Side-chain substitutions in a minibinder against a DUF4417 protein

The target was a DUF4417 domain-containing protein from Limosilactobacillus, possibly just one domain of it. Its site spanned helices, strands and loops, mixing aromatic side chains with lysine and arginines. The binder was a 92-residue miniprotein.

Target sequence: MSERTNRKYNLQIFGPHMTIGDYDMPTIQATTPPAGKMLPFNFAKTHVSSDKVVHFFVDDYQFNRLWERPERYLSLLSKFEATLTPDFSLYVDMPAALKIYNIYRSRLLGQFWQQNGIKVIPTVSWAEEESFEYCFDGLPHEATLAVSTVGIGRNADARRTYQMGLDEMIKRLSPQHLIVYGPSIGAKYPPELDIISHENEITKRLHSLGGRK

Starting binder: MEIKEVGRINDDDEETVIFIIEYDGKKYLLVVEEDEDDDDDQDTVIVNVGAFDEDGEAQADIYYSERRKGSIDDVITDESIEEFLEKYEKEA

Predicted complex (target, then binder):
Amino acid sequence: MSERTNRKYNLQIFGPHMTIGDYDMPTIQATTPPAGKMLPFNFAKTHVSSDKVVHFFVDDYQFNRLWERPERYLSLLSKFEATLTPDFSLYVDMPAALKIYNIYRSRLLGQFWQQNGIKVIPTVSWAEEESFEYCFDGLPHEATLAVSTVGIGRNADARRTYQMGLDEMIKRLSPQHLIVYGPSIGAKYPPELDIISHENEITKRLHSLGGRK
Amino acid sequence: MEIKEVGRINDDDEETVIFIIEYDGKKYLLVVEEDEDDDDDQDTVIVNVGAFDEDGEAQADIYYSERRKGSIDDVITDESIEEFLEKYEKEA
Repeated sequence: MSERTNRKYNLQIFGPHMTIGDYDMPTIQATTPPAGKMLPFNFAKTHVSSDKVVHFFVDDYQFNRLWERPERYLSLLSKFEATLTPDFSLYVDMPAALKIYNIYRSRLLGQFWQQNGIKVIPTVSWAEEESFEYCFDGLPHEATLAVSTVGIGRNADARRTYQMGLDEMIKRLSPQHLIVYGPSIGAKYPPELDIISHENEITKRLHSLGGRK
Repeated sequence: MEIKEVGRINDDDEETVIFIIEYDGKKYLLVVEEDEDDDDDQDTVIVNVGAFDEDGEAQADIYYSERRKGSIDDVITDESIEEFLEKYEKEA
């Protein structure tokens, strides 16, 4: 396979013996929870700090370049305490092949970063119930995982889908620590699961206005 | 409107320029990045707007972003920046 073809599909960073499941999902190794505050990737270059954790709960165009030039961003990401993995979009009406591909891309980048010494906490995302067949492949068991509640709270169908996938994720992966980025939406978590909440700044401002200023 | 370039990061073929904007008594952070994901015939940039709180701390998780056709120089005009700041205020 030519060098140009490898770069187009990122096959230069693919390890055929470092995968699991029917879709060859790259595996991500377990890590401990980070201590730092979350920082969106679109401000990573301007807010470099070894005390921050980079997250990707931003529009996909902000981080597509990580897929196009994966080696280029190792130096930047290595300057932070940790990074989550990209949450490439999983729309319900998206073809299943594209959803599988988007999960694969997230896993491959996460594995590549870990192999280069970056602390990685994988982001877990799902679409409809059929996506449970593949969306948890490659994730570590009894580990630290991250999820987002951004954009979910006002839609009852979205809250139900969140709860269904959360329950399935916990059943399959038994996480010890779960980072939840975004507002509280009334989801139910097992009491033994350590929940690490990170409210976005809009929610913090609304709570602050209710009690001061 | 006062537009002050405060930083510039140049990777071989991607440039990022950082501005502090003072407008209507508020201070904003503007980060403009070249976006190499597009077809080669037309330049595209990613525009990110953040702000500073009452204590002077940057607020990066409340922001406005868009992709825009053009070069960095095409979007660092008073007219374009005013548009970005107005969009930021509507989303915040």

Nothing was measured in a lab: every structure and outcome here was computed. Each mutant was built on the best design so far and compared with it.

The first mutant, S65→R in the binder's fifth strand, was predicted to weaken binding greatly and was set aside. The serine had hydrogen-bonded to target Q62 and, through the backbone, to target Y61. The mutant could not be placed reliably, but a long, positive side chain plausibly fitted poorly where a small polar one had sat.

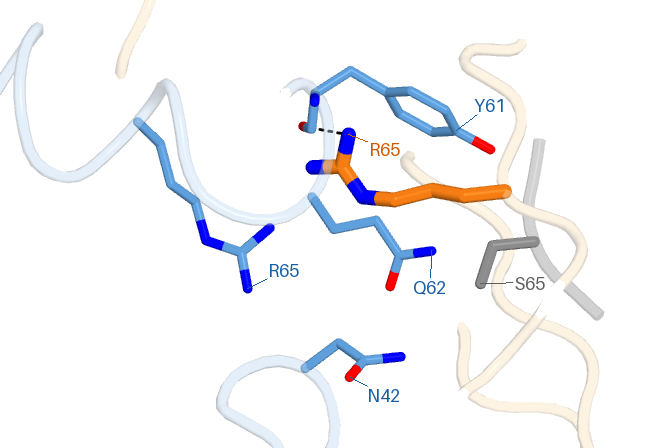
Binder S65→R near target N42, Y61, Q62 and R65, with the old side chain gray, the new one orange and target residues blue. Here and below, any dashes link polar atoms that lie close in one sampled model; the text follows the consensus of the predictions, so the two can differ.

Together, E33→P, D61→F and Y63→R were strongly disfavored by the calculation. In the third strand, binder E33 had formed salt bridges with target K45 and R65. In a loop, binder D61 had lain against target E201, and binder Y63 against target P40, N42, F43 and V58. No dependable complex emerged, and the lost charge, a proline in a strand or either loop change could have been responsible.

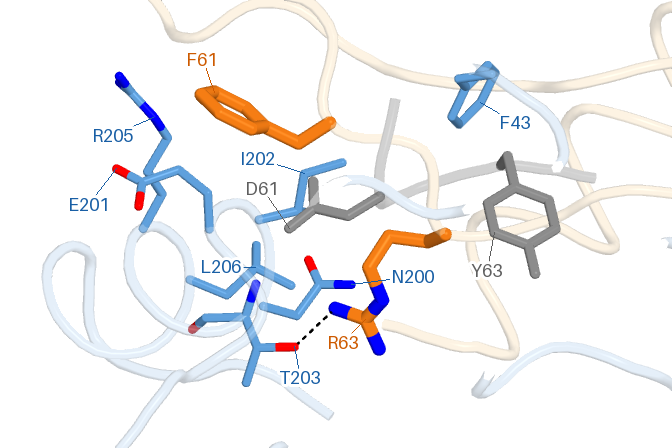
Binder Y63→R and D61→F near target F43, E201, I202 and R205.

A mutant with I9→D, E14→V and Y63→R was expected to be a much weaker binder. In the first two strands, binder I9 had rested on target K45, while binder E14 had paired with target R72 and hydrogen-bonded to target Y73. Its placement was again uncertain. The recurrence of Y63→R cast suspicion on replacing that aromatic ring, though the substitution was never tested alone.

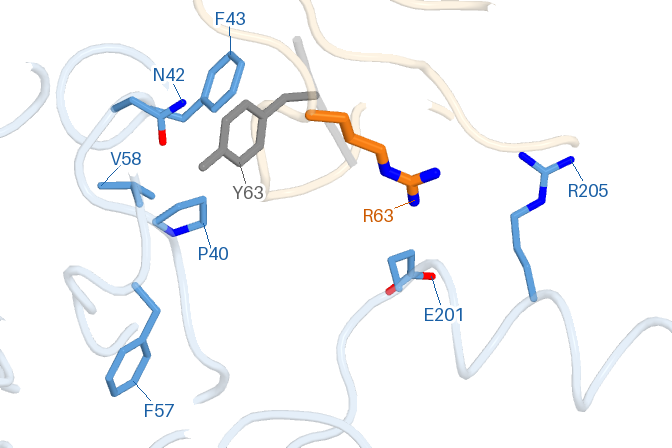
Binder Y63→R overlaid on the earlier design's pose, near target P40, N42, F43 and V58.

The loop substitution A60→F was predicted to strengthen binding. The alanine had touched target F43 and H47; phenylalanine kept these and also reached target L39 and P40. Covering more of this nonpolar patch probably outweighed losses elsewhere, including the hydrogen bond from binder T16 to target K45. This became the best design so far.

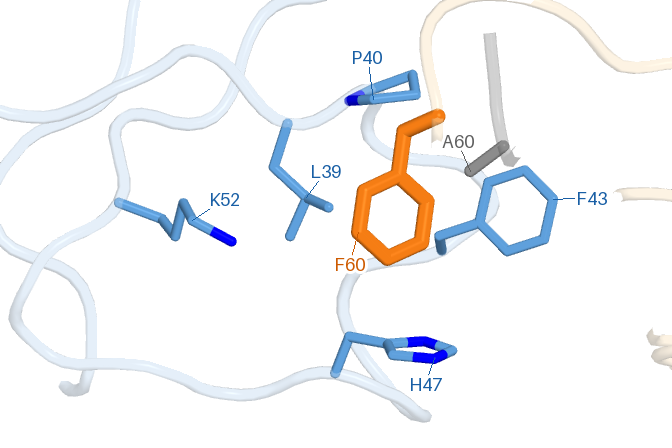
Binder A60→F near target L39, P40, F43 and H47.

For I18→F, R67→Y and R68→K, the predicted effect was strongly negative, and they were dropped. Binder I18, in the second strand, had packed against target T46. In the fifth strand, binder R67 had leaned on target Y61, while binder R68 had no steady partner. Either new ring might have crowded the interface, but there was no trustworthy pose to check.

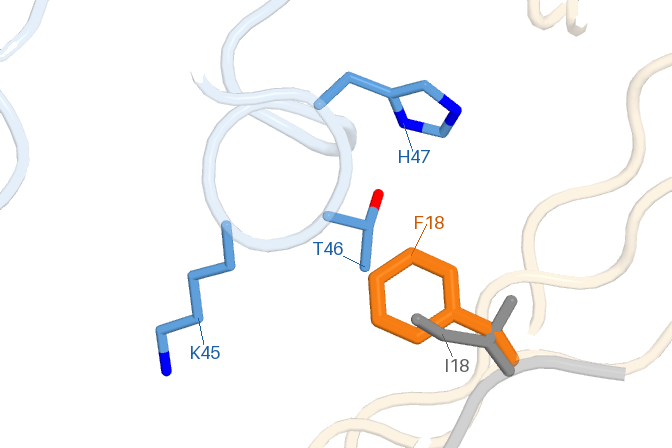
Binder I18→F overlaid on the earlier design's pose, near target K45, T46 and H47.

The pair E33→D and R67→E left predicted binding about the same and was not kept. The shorter aspartate still formed salt bridges with target K45 and R65, and the new glutamate still lay on target Y61. Apparently either acid could serve at binder position 33, and position 67 did not need a positive charge.

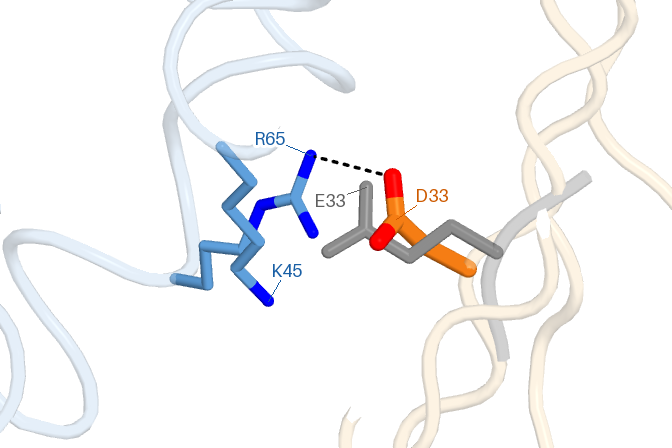
Binder E33→D near target K45 and R65.

With E66→A, the calculation showed no real preference, so the glutamate stayed. This fifth-strand position hydrogen-bonded to target Y61 through the backbone, which alanine did too, suggesting that the side chain added little.

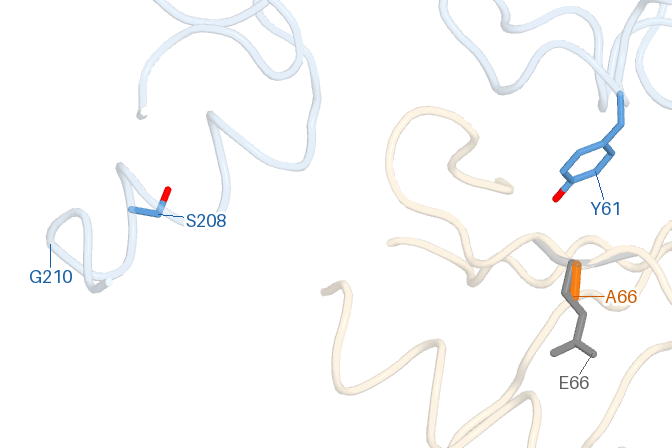
Binder E66→A near target Y61, S208 and G210.

D12→Q with R67→N made the design less likely to bind, by the model. Loop position 12 kept its backbone hydrogen bond to target R72, and the asparagine still touched target Y61. Elsewhere, binder I9, E14 and I46 lost contacts with target K45, Y73 and Q62, respectively. Removing an acid near an arginine may have hurt, but the local contacts did not explain the decline.

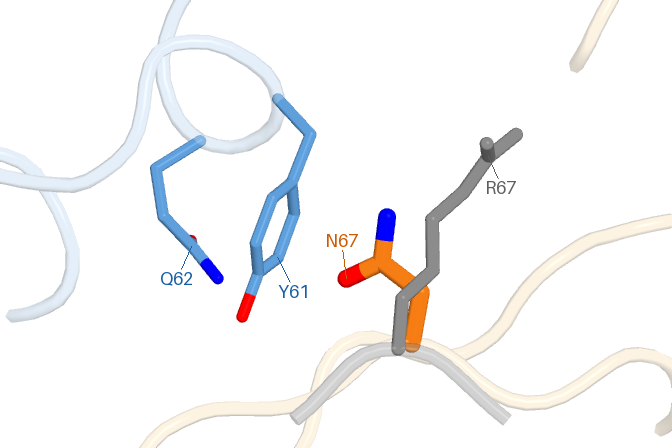
Binder R67→N near target Y61 and Q62.

On its own, E14→K was predicted to weaken binding sharply. In the best design so far, this glutamate formed salt bridges with target K45, R65 and R72 and a hydrogen bond with target Y73. The mutant had no reliable pose. Lysine presumably turned attraction to that positive cluster into repulsion.

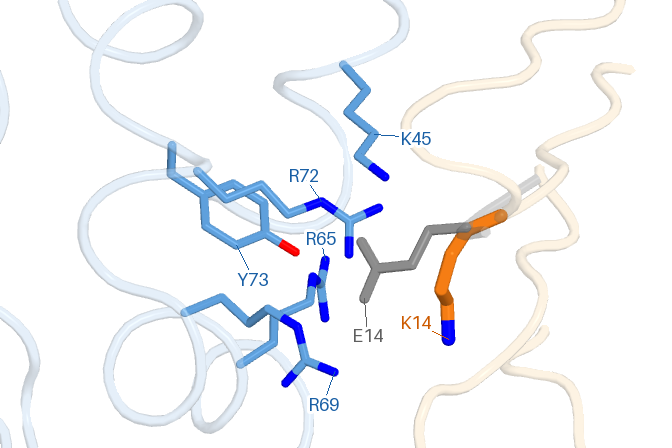
Binder E14→K near target K45, R65, R69, R72 and Y73.

The third-strand substitution V31→K was disfavored by the calculation. Valine had packed against target F43 and T46, whereas lysine instead hydrogen-bonded to the backbone of target N42. That bond seemed a poor trade for nonpolar packing, perhaps because a charge is costly to bury beside a phenylalanine.

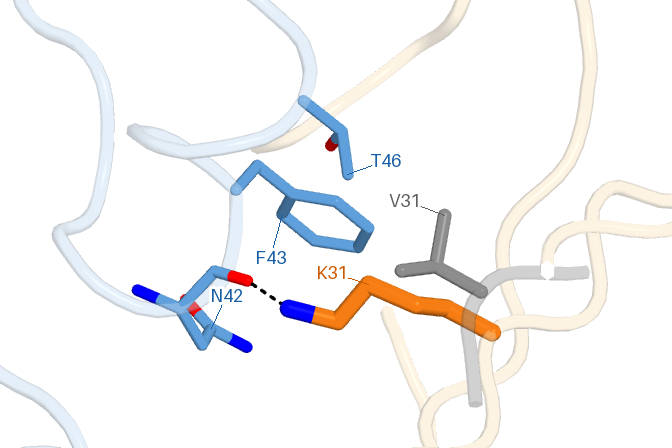
Binder V31→K near target N42, F43 and T46.

The mutant carrying G50→A and D61→E was expected to be a much stronger binder. Glycine in the fourth strand had made no steady contact, but alanine's methyl group reached target F43. Binder position 61 touched target N200 with either acid, and binder D12 gained a salt bridge to target R72. Filling a gap beside F43 was an appealing explanation, although the substitutions were not separated. Both were carried forward.

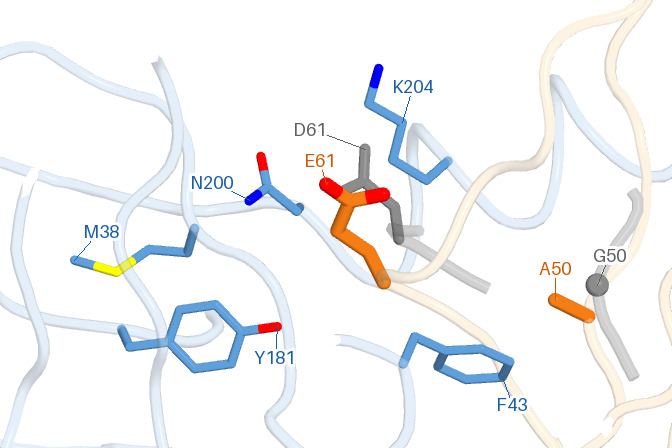
Binder D61→E and G50→A near target M38, F43, Y181 and N200.

V17→A made no appreciable difference to predicted binding and was not adopted. Neither side chain at this second-strand position made steady contact with the target.

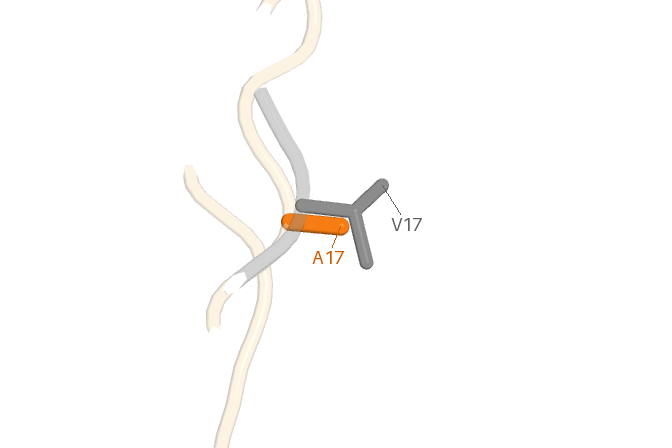
Binder V17→A, with no target residue close enough to be drawn.

The predicted effect of I62→K was roughly neutral, so isoleucine remained. It had packed against target R205, while lysine only grazed target N200. That loop contact appeared dispensable, and a lysine was tolerated here as it had not been at binder position 31.

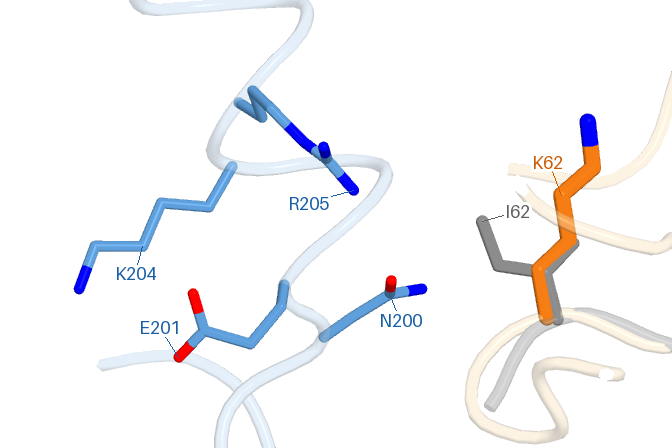
Binder I62→K near target N200, E201, K204 and R205.

Combining D12→V, E14→G and E66→R was predicted to weaken binding. Valine still touched target R72 but could not form a salt bridge, and glycine gave up the links to target K45, R65 and Y73. Binder position 66 kept its backbone bond. Binder D13 picked up target K45 and Y73, apparently without making up for the lost acids, though no single substitution could be blamed.

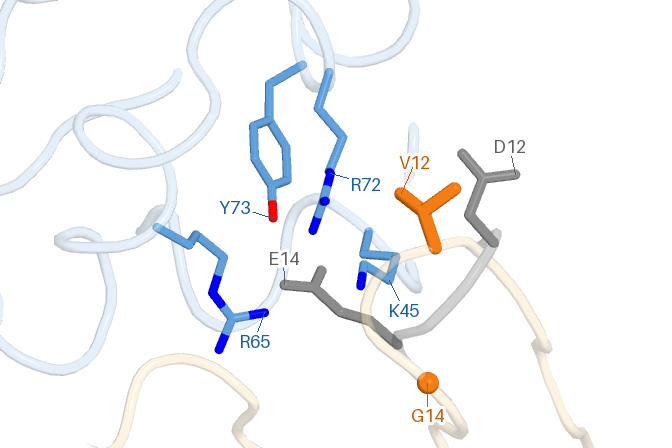
Binder E14→G and D12→V near target K45, R65, R72 and Y73.

The calculation neither favored nor disfavored D11→E, D38→L and A92→Y together, and the mutant was not kept. First-strand position 11 lost its salt bridge to target K45, and leucine removed a loop charge near the like-charged target E68. At the binder's C-terminus, alanine had just brushed target R205, whereas tyrosine packed against target L206. Gains and losses may have cancelled.

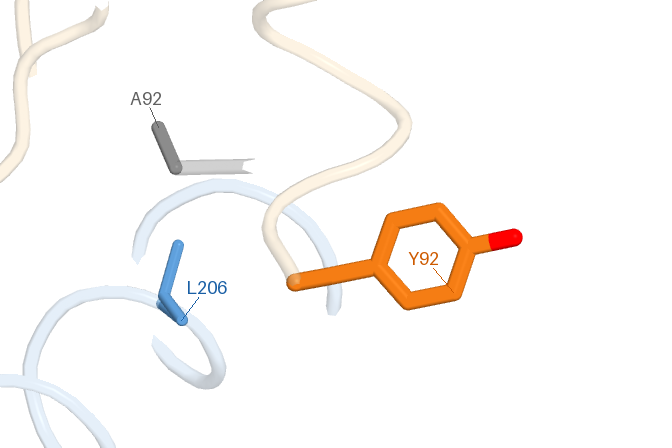
Binder A92→Y near target L206, with the old binder overlaid on the new pose.

With D24→E, F60→P and A92→Y, the design was more likely to bind, by the model. Loop position 24 made no steady contact either way. Proline kept the packing on target L39, P40 and F43 but let go of target H47, and tyrosine again met target L206. Binder E61 now touched target P40, so the rigid proline may have helped shape the loop. All three substitutions entered the best design so far.

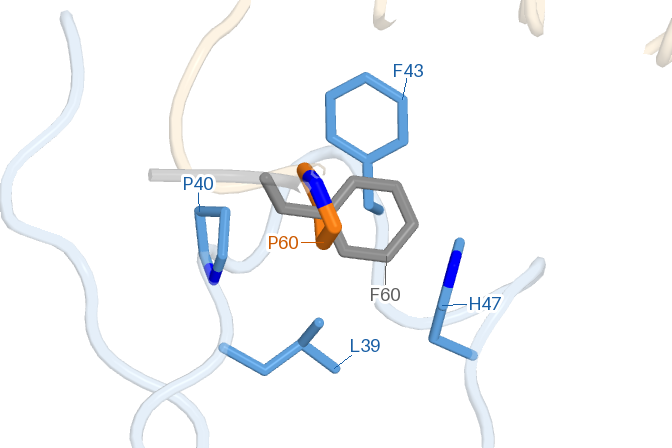
Binder F60→P near target L39, P40, F43 and H47.

For D38→L with P60→F, the predicted effect was negative. Binder position 38 only skimmed target R69 with either residue. Phenylalanine regained target H47, while binder D11 lost its packing on target R72. Since D38→L had earlier been part of a neutral mutant, this hinted that proline suited position 60 better, without isolating it.

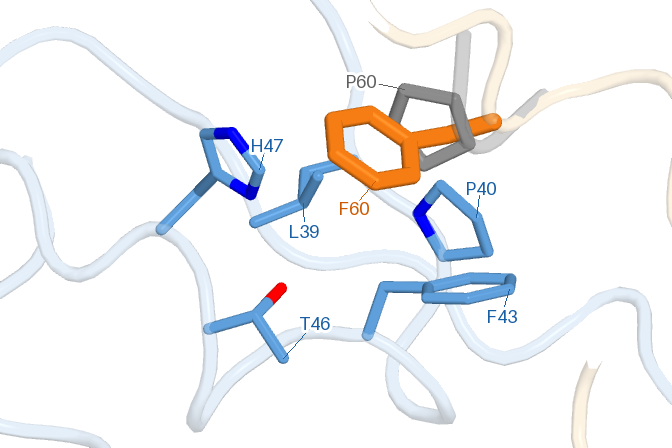
Binder P60→F near target L39, P40, F43, T46 and H47.

The best design overall carried D24→E, G50→A, A60→P, D61→E and A92→Y relative to the start. It had a confidently modelled interface and was expected to be a much stronger binder than the starting design.

Final binder: MEIKEVGRINDDDEETVIFIIEYEGKKYLLVVEEDEDDDDDQDTVIVNVAAFDEDGEAQPEIYYSERRKGSIDDVITDESIEEFLEKYEKEY

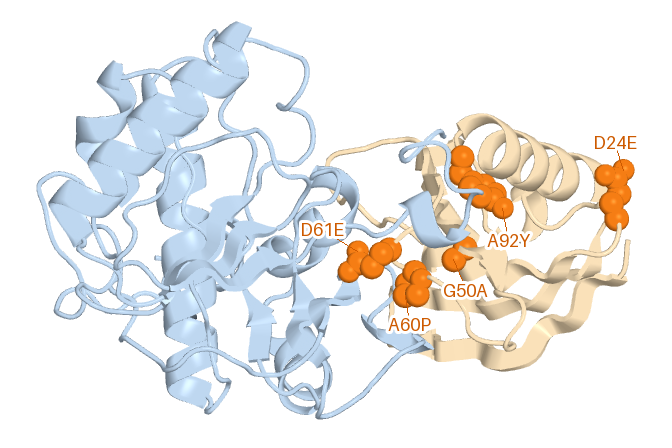
The whole final complex, with the target pale blue, the binder pale orange and side chains that differ from the start as orange spheres.

The predictions favored a close, largely nonpolar cover over target F43, supplied by binder L29, V31, A50, P60 and Y63. At binder position 60, both phenylalanine and proline extended it to target L39 and P40. Beside that patch, they favored acids facing target K45 and R65: glutamate at binder position 14 and either acid at 33, with binder D13 pairing with target R69.

Polar binder residues N48 and S65 supplied hydrogen bonds around target N42, Y61 and Q62, and binder E61 reached target H55 and Y181, although N48 was never varied and E61 never isolated. Binder positions 17, 62 and 66 tolerated the single substitutions tried. The clearest things to avoid, by the predictions, were lysine at binder positions 14 or 31 and arginine at 65, with arginine at 63 also suspect.